Biochemist: The starting design is a nanobody against FlbT, a flagellar biosynthesis repressor from Methylobacteriaceae.

The target sequence is: MSKSNHTKAFIRKGEVFFLNGALIRAHDSVNVEIMISDTFLLPSQIVSEDTAVSHLKKAYYFIQQMLIEPGFRNQWQNRLDDSLTSLPTETKNIIQEAVKANELQKLLSMIRHETKVDARPLN

The nanobody starts as: EVQLVESGGGLVQPGGSLTLSCAASGFTVSSYTMAWYRQAPGKKRELVAFIPTDGVAMYMDSVKGRFTISRDNAKNSVYLQMNSLRAEDTAVYYCAARKSVHSPYSWGQGTLVTVSS

In silico complex, binder last:
């Protein structure tokens, strides 16, 4: 989803989403409207380490953790750099340039386009 | 039914060492991200160190080289070895566990570490 000023989402009970530095869990199902935000990840856009089996999905996870846990960014970036050695050079360079430019949100969106991380199947 | 019990806190002089332990039940520590957080009076709880399921430990900058997180799968326990302690390390230390980023942390009750001369 491209950057709009408003994002509407249905968050199911127990689901987790990220909004501007906070990782939030819904205790009840709720409809939300994100009216102004610098960064966010909807529940389906957040990947667990145990489901990130391909090299590109592992890279997604490490970039996600750089966003969610910025106090550990350098260590997450080291993990990312190690994981990129198995990717084609052009893909590695694109990812590394985006990380250097601190375009983590855009990078995650790009990688979702190339993989099955996108939430739009609601299963 | 996830339970975490911290122990090993106490009073220690600056430069001293202390080992914190966290006994886990209701899950296998190797299947969860295990973490130590701390909270000093009047401050937010902060992540000190953690070890994801793949075993690669990570540390906040101010404790690197001084603290070591480890786990013992046979004892289903996690440890924090704290060396070269400083006054700013004074806090209540919490063991925490989560299965994934989608899950809330489960928390222990905390153990107090006081670094004072």
């Amino acid at each position: 989803m491209s950057k709009s000023n408003h994002t509407k989402a249905f968050i199911r009970k127990g689901e987790v989403f990220f909004l501007n530095g906070a990782l939030i869990r819904a205790h009840d199902s709720v409809n939300v409207e994100i009216m102004i935000s610098d960064t966010f990840l909807l529940p389906s856009q957040i990947v667990s380490e145990d489901t990130a089996v391909s090299h590109l999905k592992k890279a997604y996870y490490f970039i996600q953790q750089m966003l969610i846990e910025p106090g550990f960014r350098n260590q997450w970036q080291n993990r990312l750099d190690d994981s990129l050695t198995s990717l084609p050079t052009e893909t590695k360079n694109i990812i590394q340039e985006a990380v250097k430019a601190n375009e983590l949100q855009k990078l995650l969106s790009m990688i979702r386009h190339e993989t099955k991380v996108d939430a739009r199947p609601l299963n | 039914e996830v339970q975490l019990v911290e122990s090993g806190g106490g009073l220690v002089q600056p430069g001293g060492s202390l080992t914190l332990s966290c006994a886990a039940s209701g899950f296998t520590v190797s299947s969860y991200t295990m973490a130590w957080y701390r909270q000093a009076p009047g401050k937010k709880r902060e992540l000190v160190a953690f070890i994801p399921t793949d075993g690669v430990a990570m540390y906040m900058d101010s404790v690197k080289g001084r603290f070591t997180i480890s786990r013992d799968n046979a004892k289903n326990s996690v440890y924090l070895q704290m060396n070269s302690l400083r006054a700013e390390d004074t806090a209540v230390y919490y063991c925490a566990a989560r299965k994934s980023v989608h899950s809330p942390y489960s928390w222990g009750q905390g153990t107090l570490v006081t670094v004072s001369s």

How does it sit?

Structural biologist: All the structures and binding outcomes here are computed, not measured. Numbering runs sequentially along each chain, without an antibody scheme. The nanobody's framework L47 and CDR2 residues F50 and M58 gather around target F72, with F50 and M58 also reaching target W76. Binder D54 forms a salt bridge with target R79. In CDR3, R98 pairs with target E69, V101 and H102 lie against the target loop carrying I46 and S48, and P104 rests on target R25.

Biochemist: With that as the reference, what does S103D do in the first round?

Structural biologist: It ranks about the same, so the reference stays. Neither serine nor aspartate keeps up a contact with the target from this CDR3 position, which probably explains the indifference.

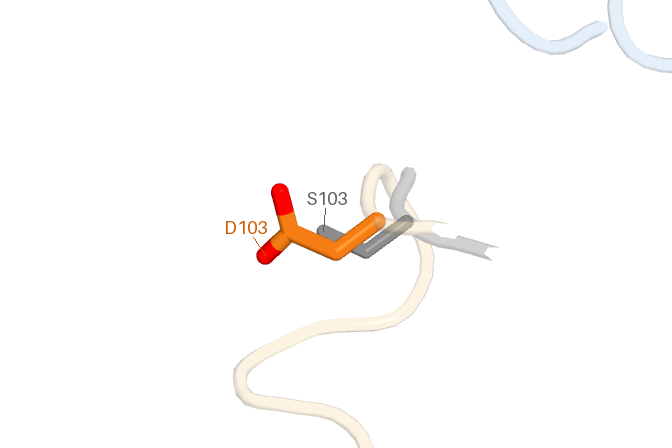
Binder mutation S103D, with the old side chain gray and the new one orange; target residues, blue in close-ups, are too distant to appear. The close-ups each come from a single predicted structure, whose polar contacts are dashed; the discussion ignores those that don't recur across predictions.

Biochemist: What about S100H, in the same loop?

Structural biologist: That ranks worse. The serine only grazes target S48, and with histidine the nanobody cannot be placed reliably. A bulky ring may fit poorly beside that target loop.

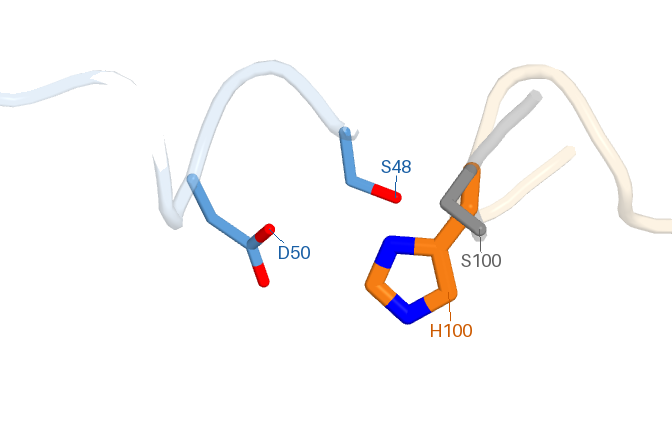
Binder mutation S100H with target S48 and D50.

Biochemist: And M58V, in CDR2?

Structural biologist: The modelled interaction gets much weaker. Methionine spans target F72, Q75, W76 and R79, whereas the valine variant has no dependable pose. Valine is hydrophobic too, but probably too short to cover this patch.

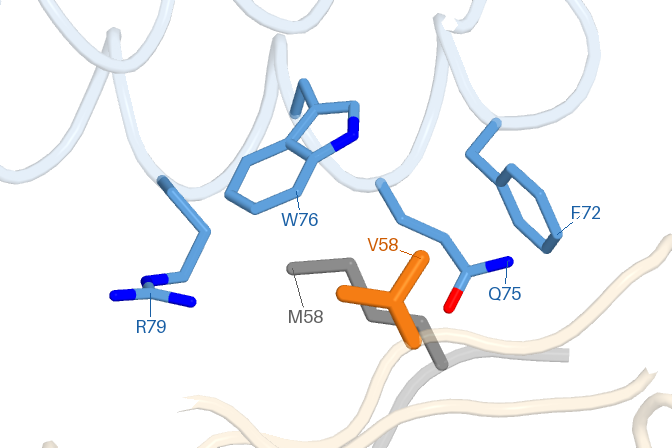
Binder mutation M58V with target F72, Q75, W76 and R79.

Biochemist: How does V56M+M58H fare?

Structural biologist: It is strongly disfavored by the calculation. In the reference, binder V56 leans on target R79, beside the patch that binder M58 covers. The variant's placement is uncertain. A polar histidine might suit that aromatic surface poorly, but either mutation could be responsible.

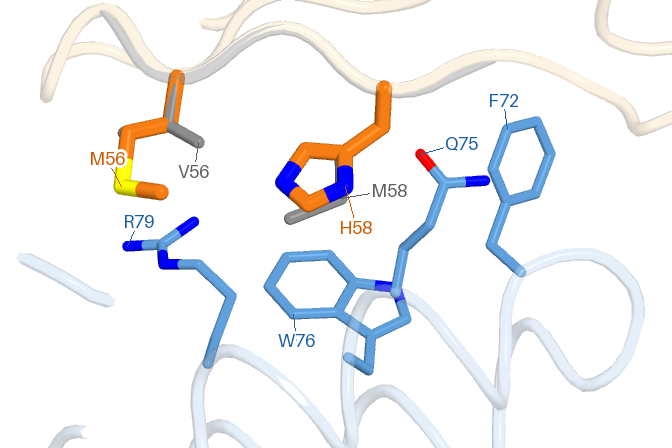
Binder mutations V56M+M58H laid onto the reference pose, with target F72, Q75, W76 and R79.

Biochemist: What happens between those positions, with A57H?

Structural biologist: It ranks far worse, and no clear binding arrangement emerges. The alanine only brushes target Q75, so its contacts don't explain a drop this large.

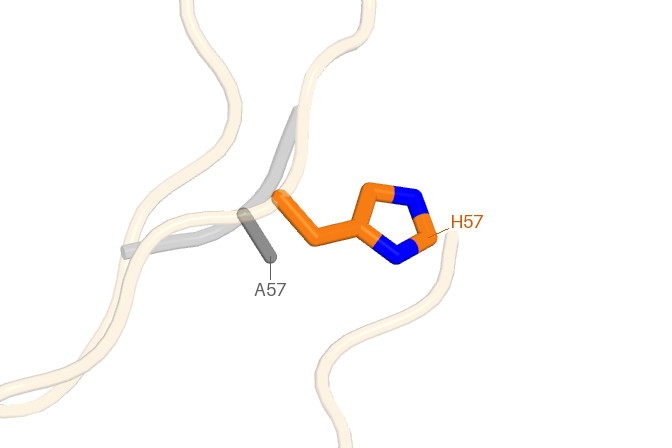
Binder mutation A57H, with no target residue near enough to draw.

Biochemist: Back in CDR3, what about V101I?

Structural biologist: The modelled interaction gets stronger, and this becomes the reference. Valine lies against target I46 and S48. Isoleucine keeps the I46 contact and trades S48 for target L23, on a strand. Its extra carbon plausibly brings more hydrophobic surface within reach.

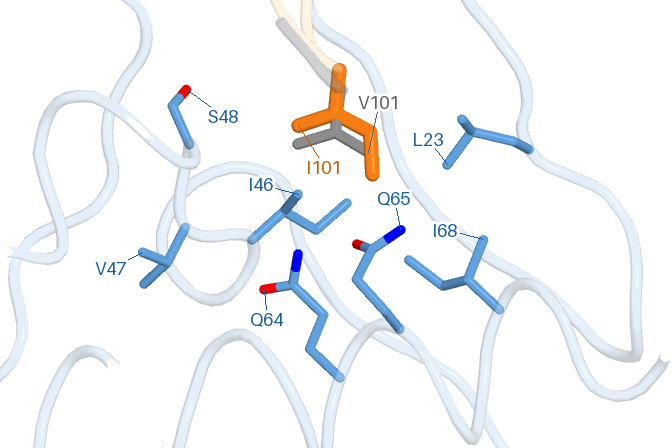
Binder mutation V101I with nearby target residues, including L23, I46 and S48.

Biochemist: How does D54S compare with that new reference?

Structural biologist: It ranks far worse. Binder D54 sits near the like charge of target E49, but also forms the salt bridge with target R79. Serine removes the charge, and the pose becomes unreliable. The attraction seems to matter more than any repulsion.

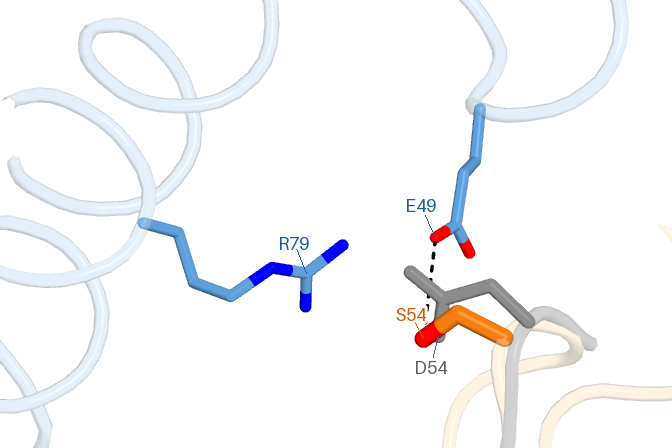
Binder mutation D54S with target E49 and R79.

Biochemist: And the round with Y59N+I101L?

Structural biologist: The calculation strongly disfavors it and finds no convincing pose. Binder Y59 hydrogen-bonds through its backbone to target Q75, while binder I101 meets target L23 and I46. Losing the tyrosine ring could unsettle that backbone, or leucine's different branching could spoil the fit. The effects can't be separated.

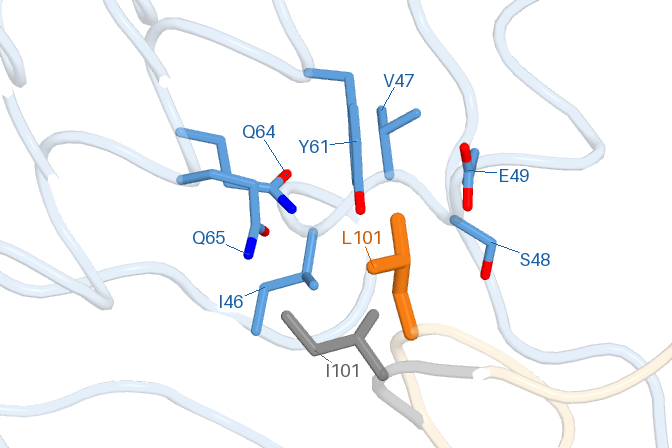
Binder mutation I101L laid onto the reference pose, with target residues including I46, V47, S48 and E49.

Biochemist: What does H102N do?

Structural biologist: It makes the modelled interaction much weaker. Histidine both presses against target I46 and hydrogen-bonds to its backbone. Asparagine can donate hydrogen bonds as well, but may fall short here, and the variant has no trustworthy placement.

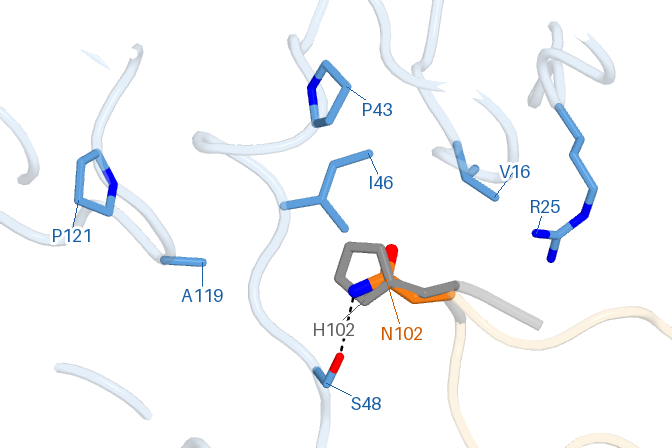
Binder mutation H102N with target residues including R25, P43 and I46.

Biochemist: What about M58F+S100T?

Structural biologist: The pair ranks better, and both join V101I in the reference. Binder F58 covers target F72, Q75 and W76, giving up methionine's contact with target R79. Binder T100 settles against target S48, which serine only skimmed. An aromatic ring should suit those aromatic neighbours, and threonine's methyl may fill a small gap, but neither mutation can take the credit alone.

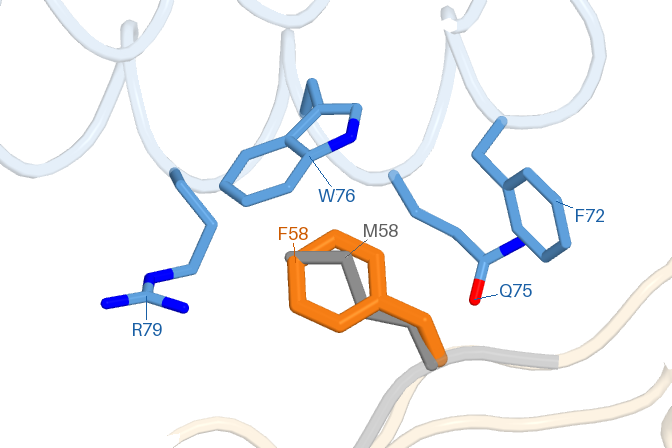
Binder mutation M58F with target F72, Q75, W76 and R79.

Biochemist: And H102K on that background?

Structural biologist: It is favored by the calculation and carried forward. Lysine still lies against target I46 and hydrogen-bonds to its backbone, and now bonds to the backbone of target P43 too. Its long chain probably delivers the amino group to carbonyl oxygens there. Meanwhile, binder R98 gains a salt bridge with target E49 and recovers the one with target E69, which had lapsed. There are costs: the backbone hydrogen bond that histidine had by then formed with target R25 goes, as does binder I101's packing against target I46.

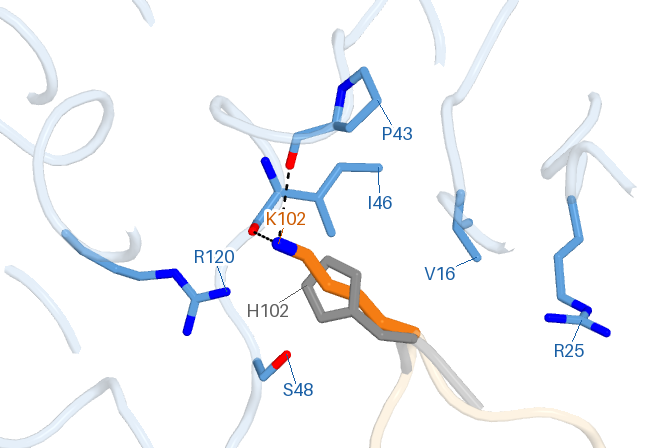
Binder mutation H102K with target residues including R25, P43 and I46.

Biochemist: How does K102L fare?

Structural biologist: It ranks far worse. Leucine touches target V16, I46 and S48, and its backbone bonds to target R25, but its side chain cannot make lysine's hydrogen bonds. Binder R98 also loses target E49, and binder P104 leaves target R25. Extra nonpolar contact apparently doesn't make up for those losses.

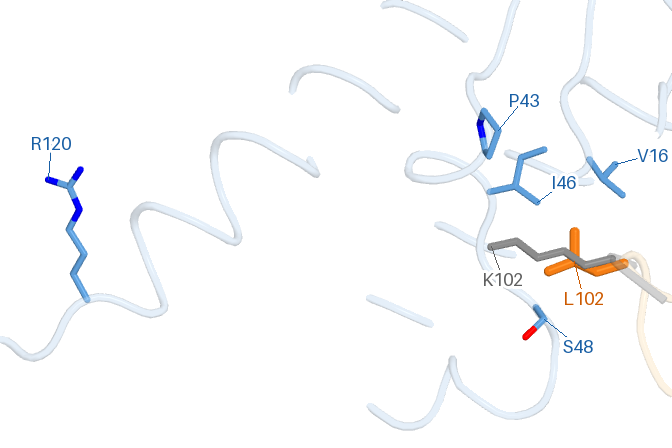
Binder mutation K102L with target residues including V16, P43, I46 and S48.

Biochemist: What comes of D54E+T100V?

Structural biologist: A much weaker modelled interaction, with no well-defined pose. Glutamate keeps the charge that pairs with target R79 but lengthens the side chain. Valine keeps threonine's shape beside target S48 but lacks its hydroxyl. Either difference could matter, however conservative each looks.

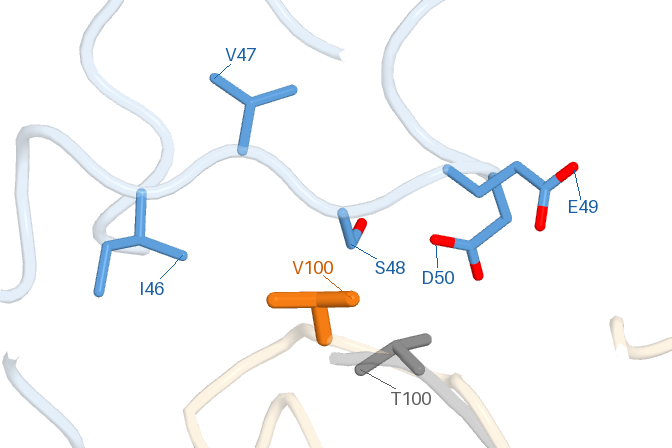
Binder mutation T100V with target I46, V47, S48, E49 and D50.

Biochemist: And D54F+Y59V?

Structural biologist: That pair is heavily disfavored by the calculation, and its placement is unresolved. Phenylalanine cannot form the salt bridge to target R79, and valine might disturb the backbone bond to target Q75. Losing the charge fits the D54S result, though the tyrosine's share remains unknown.

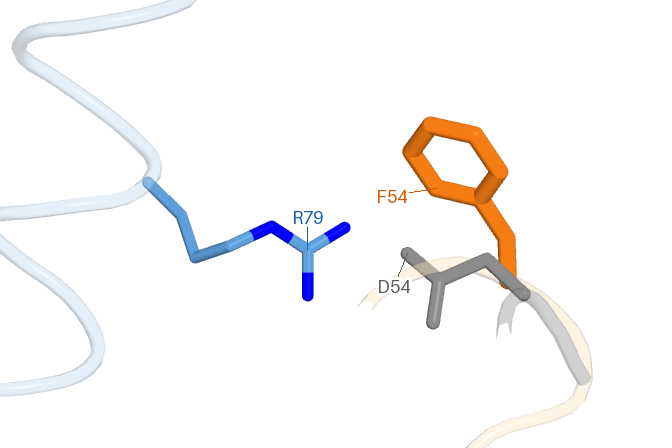
Binder mutation D54F laid onto the reference pose, with target R79.

Biochemist: What does I101K do?

Structural biologist: The design ranks far worse. In the reference, isoleucine contacts target L23 and its backbone hydrogen-bonds to target E49. With lysine, no reliable complex emerges, perhaps because a charge is costly against that hydrophobic spot.

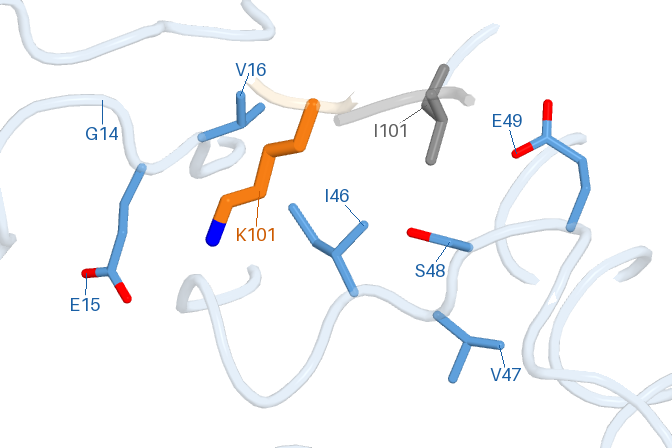
Binder mutation I101K laid onto the reference pose, with target residues including V16, I46 and E49.

Biochemist: How about R98K?

Structural biologist: The modelled interaction gets weaker. Arginine bridges target E49 and E69, whereas lysine scarcely reaches E69. Binder K102 picks up target V16, but binder P104 loses target R25. Positive charge alone seems insufficient without arginine's reach and broad guanidinium group.

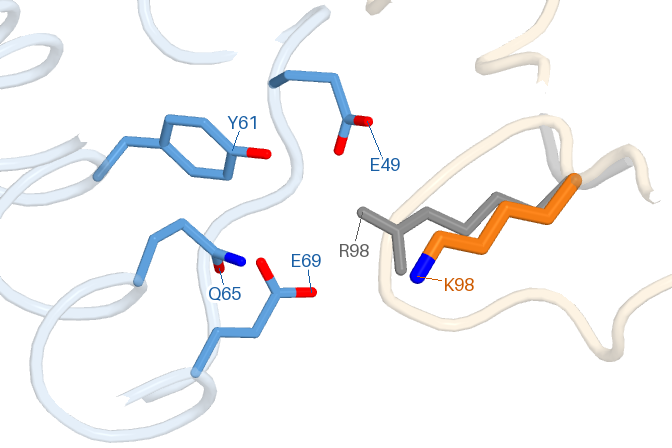
Binder mutation R98K with target E49, Y61, Q65 and E69.

Biochemist: And K102Y?

Structural biologist: It ranks far worse, leaving the reference unchanged. The pose is too uncertain to assign contacts, but a rigid ring probably cannot follow lysine's path to the backbone of target P43 and I46.

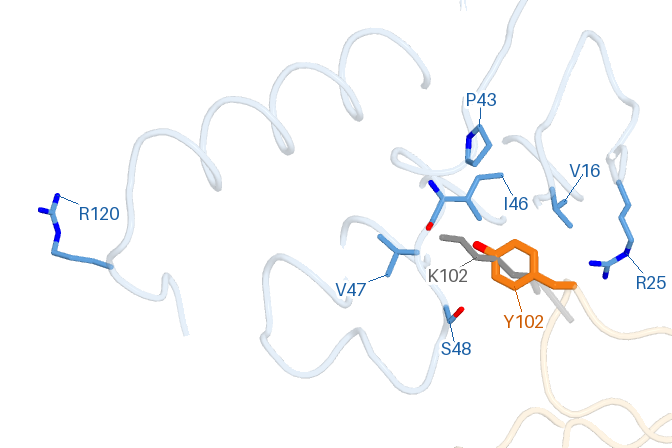
Binder mutation K102Y with target residues including V16, R25, P43 and I46.

Biochemist: Which design comes out best overall?

Structural biologist: The one carrying M58F+S100T+V101I+H102K. It ranks far better than the start, and its interface is predicted with confidence.

Its sequence is: EVQLVESGGGLVQPGGSLTLSCAASGFTVSSYTMAWYRQAPGKKRELVAFIPTDGVAFYMDSVKGRFTISRDNAKNSVYLQMNSLRAEDTAVYYCAARKTIKSPYSWGQGTLVTVSS

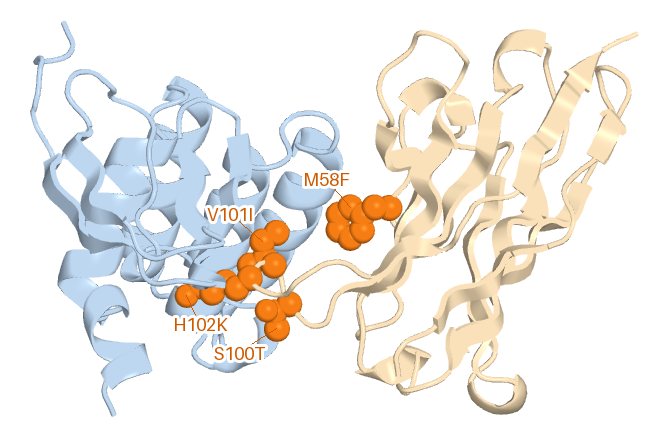
The whole final complex, with the target pale blue, the binder pale orange and side chains that differ from the start as orange spheres.

Biochemist: So what does this target want from a binder?

Structural biologist: The predictions favor a hydrophobic, partly aromatic cover for target F72 and W76. Binder F50 and F58 provide it, with framework L47 and M60 also against target F72. Alongside, they favor binder D54 for target R79, and retain binder Y59 with its backbone bond to target Q75. In CDR3, they prefer arginine at 98 for target E49 and E69, isoleucine at 101 for target L23, and lysine at 102 as a long, flexible donor to the backbone of target P43 and I46. Binder T100, favored only together with F58, lies against target S48, and binder P104 against target R25.

On the binder, the predictions argue against shortening 58 to valine, putting histidine at 57 or 100, removing the charge at 54, placing lysine at 98 or 101, and using asparagine, leucine or tyrosine at 102.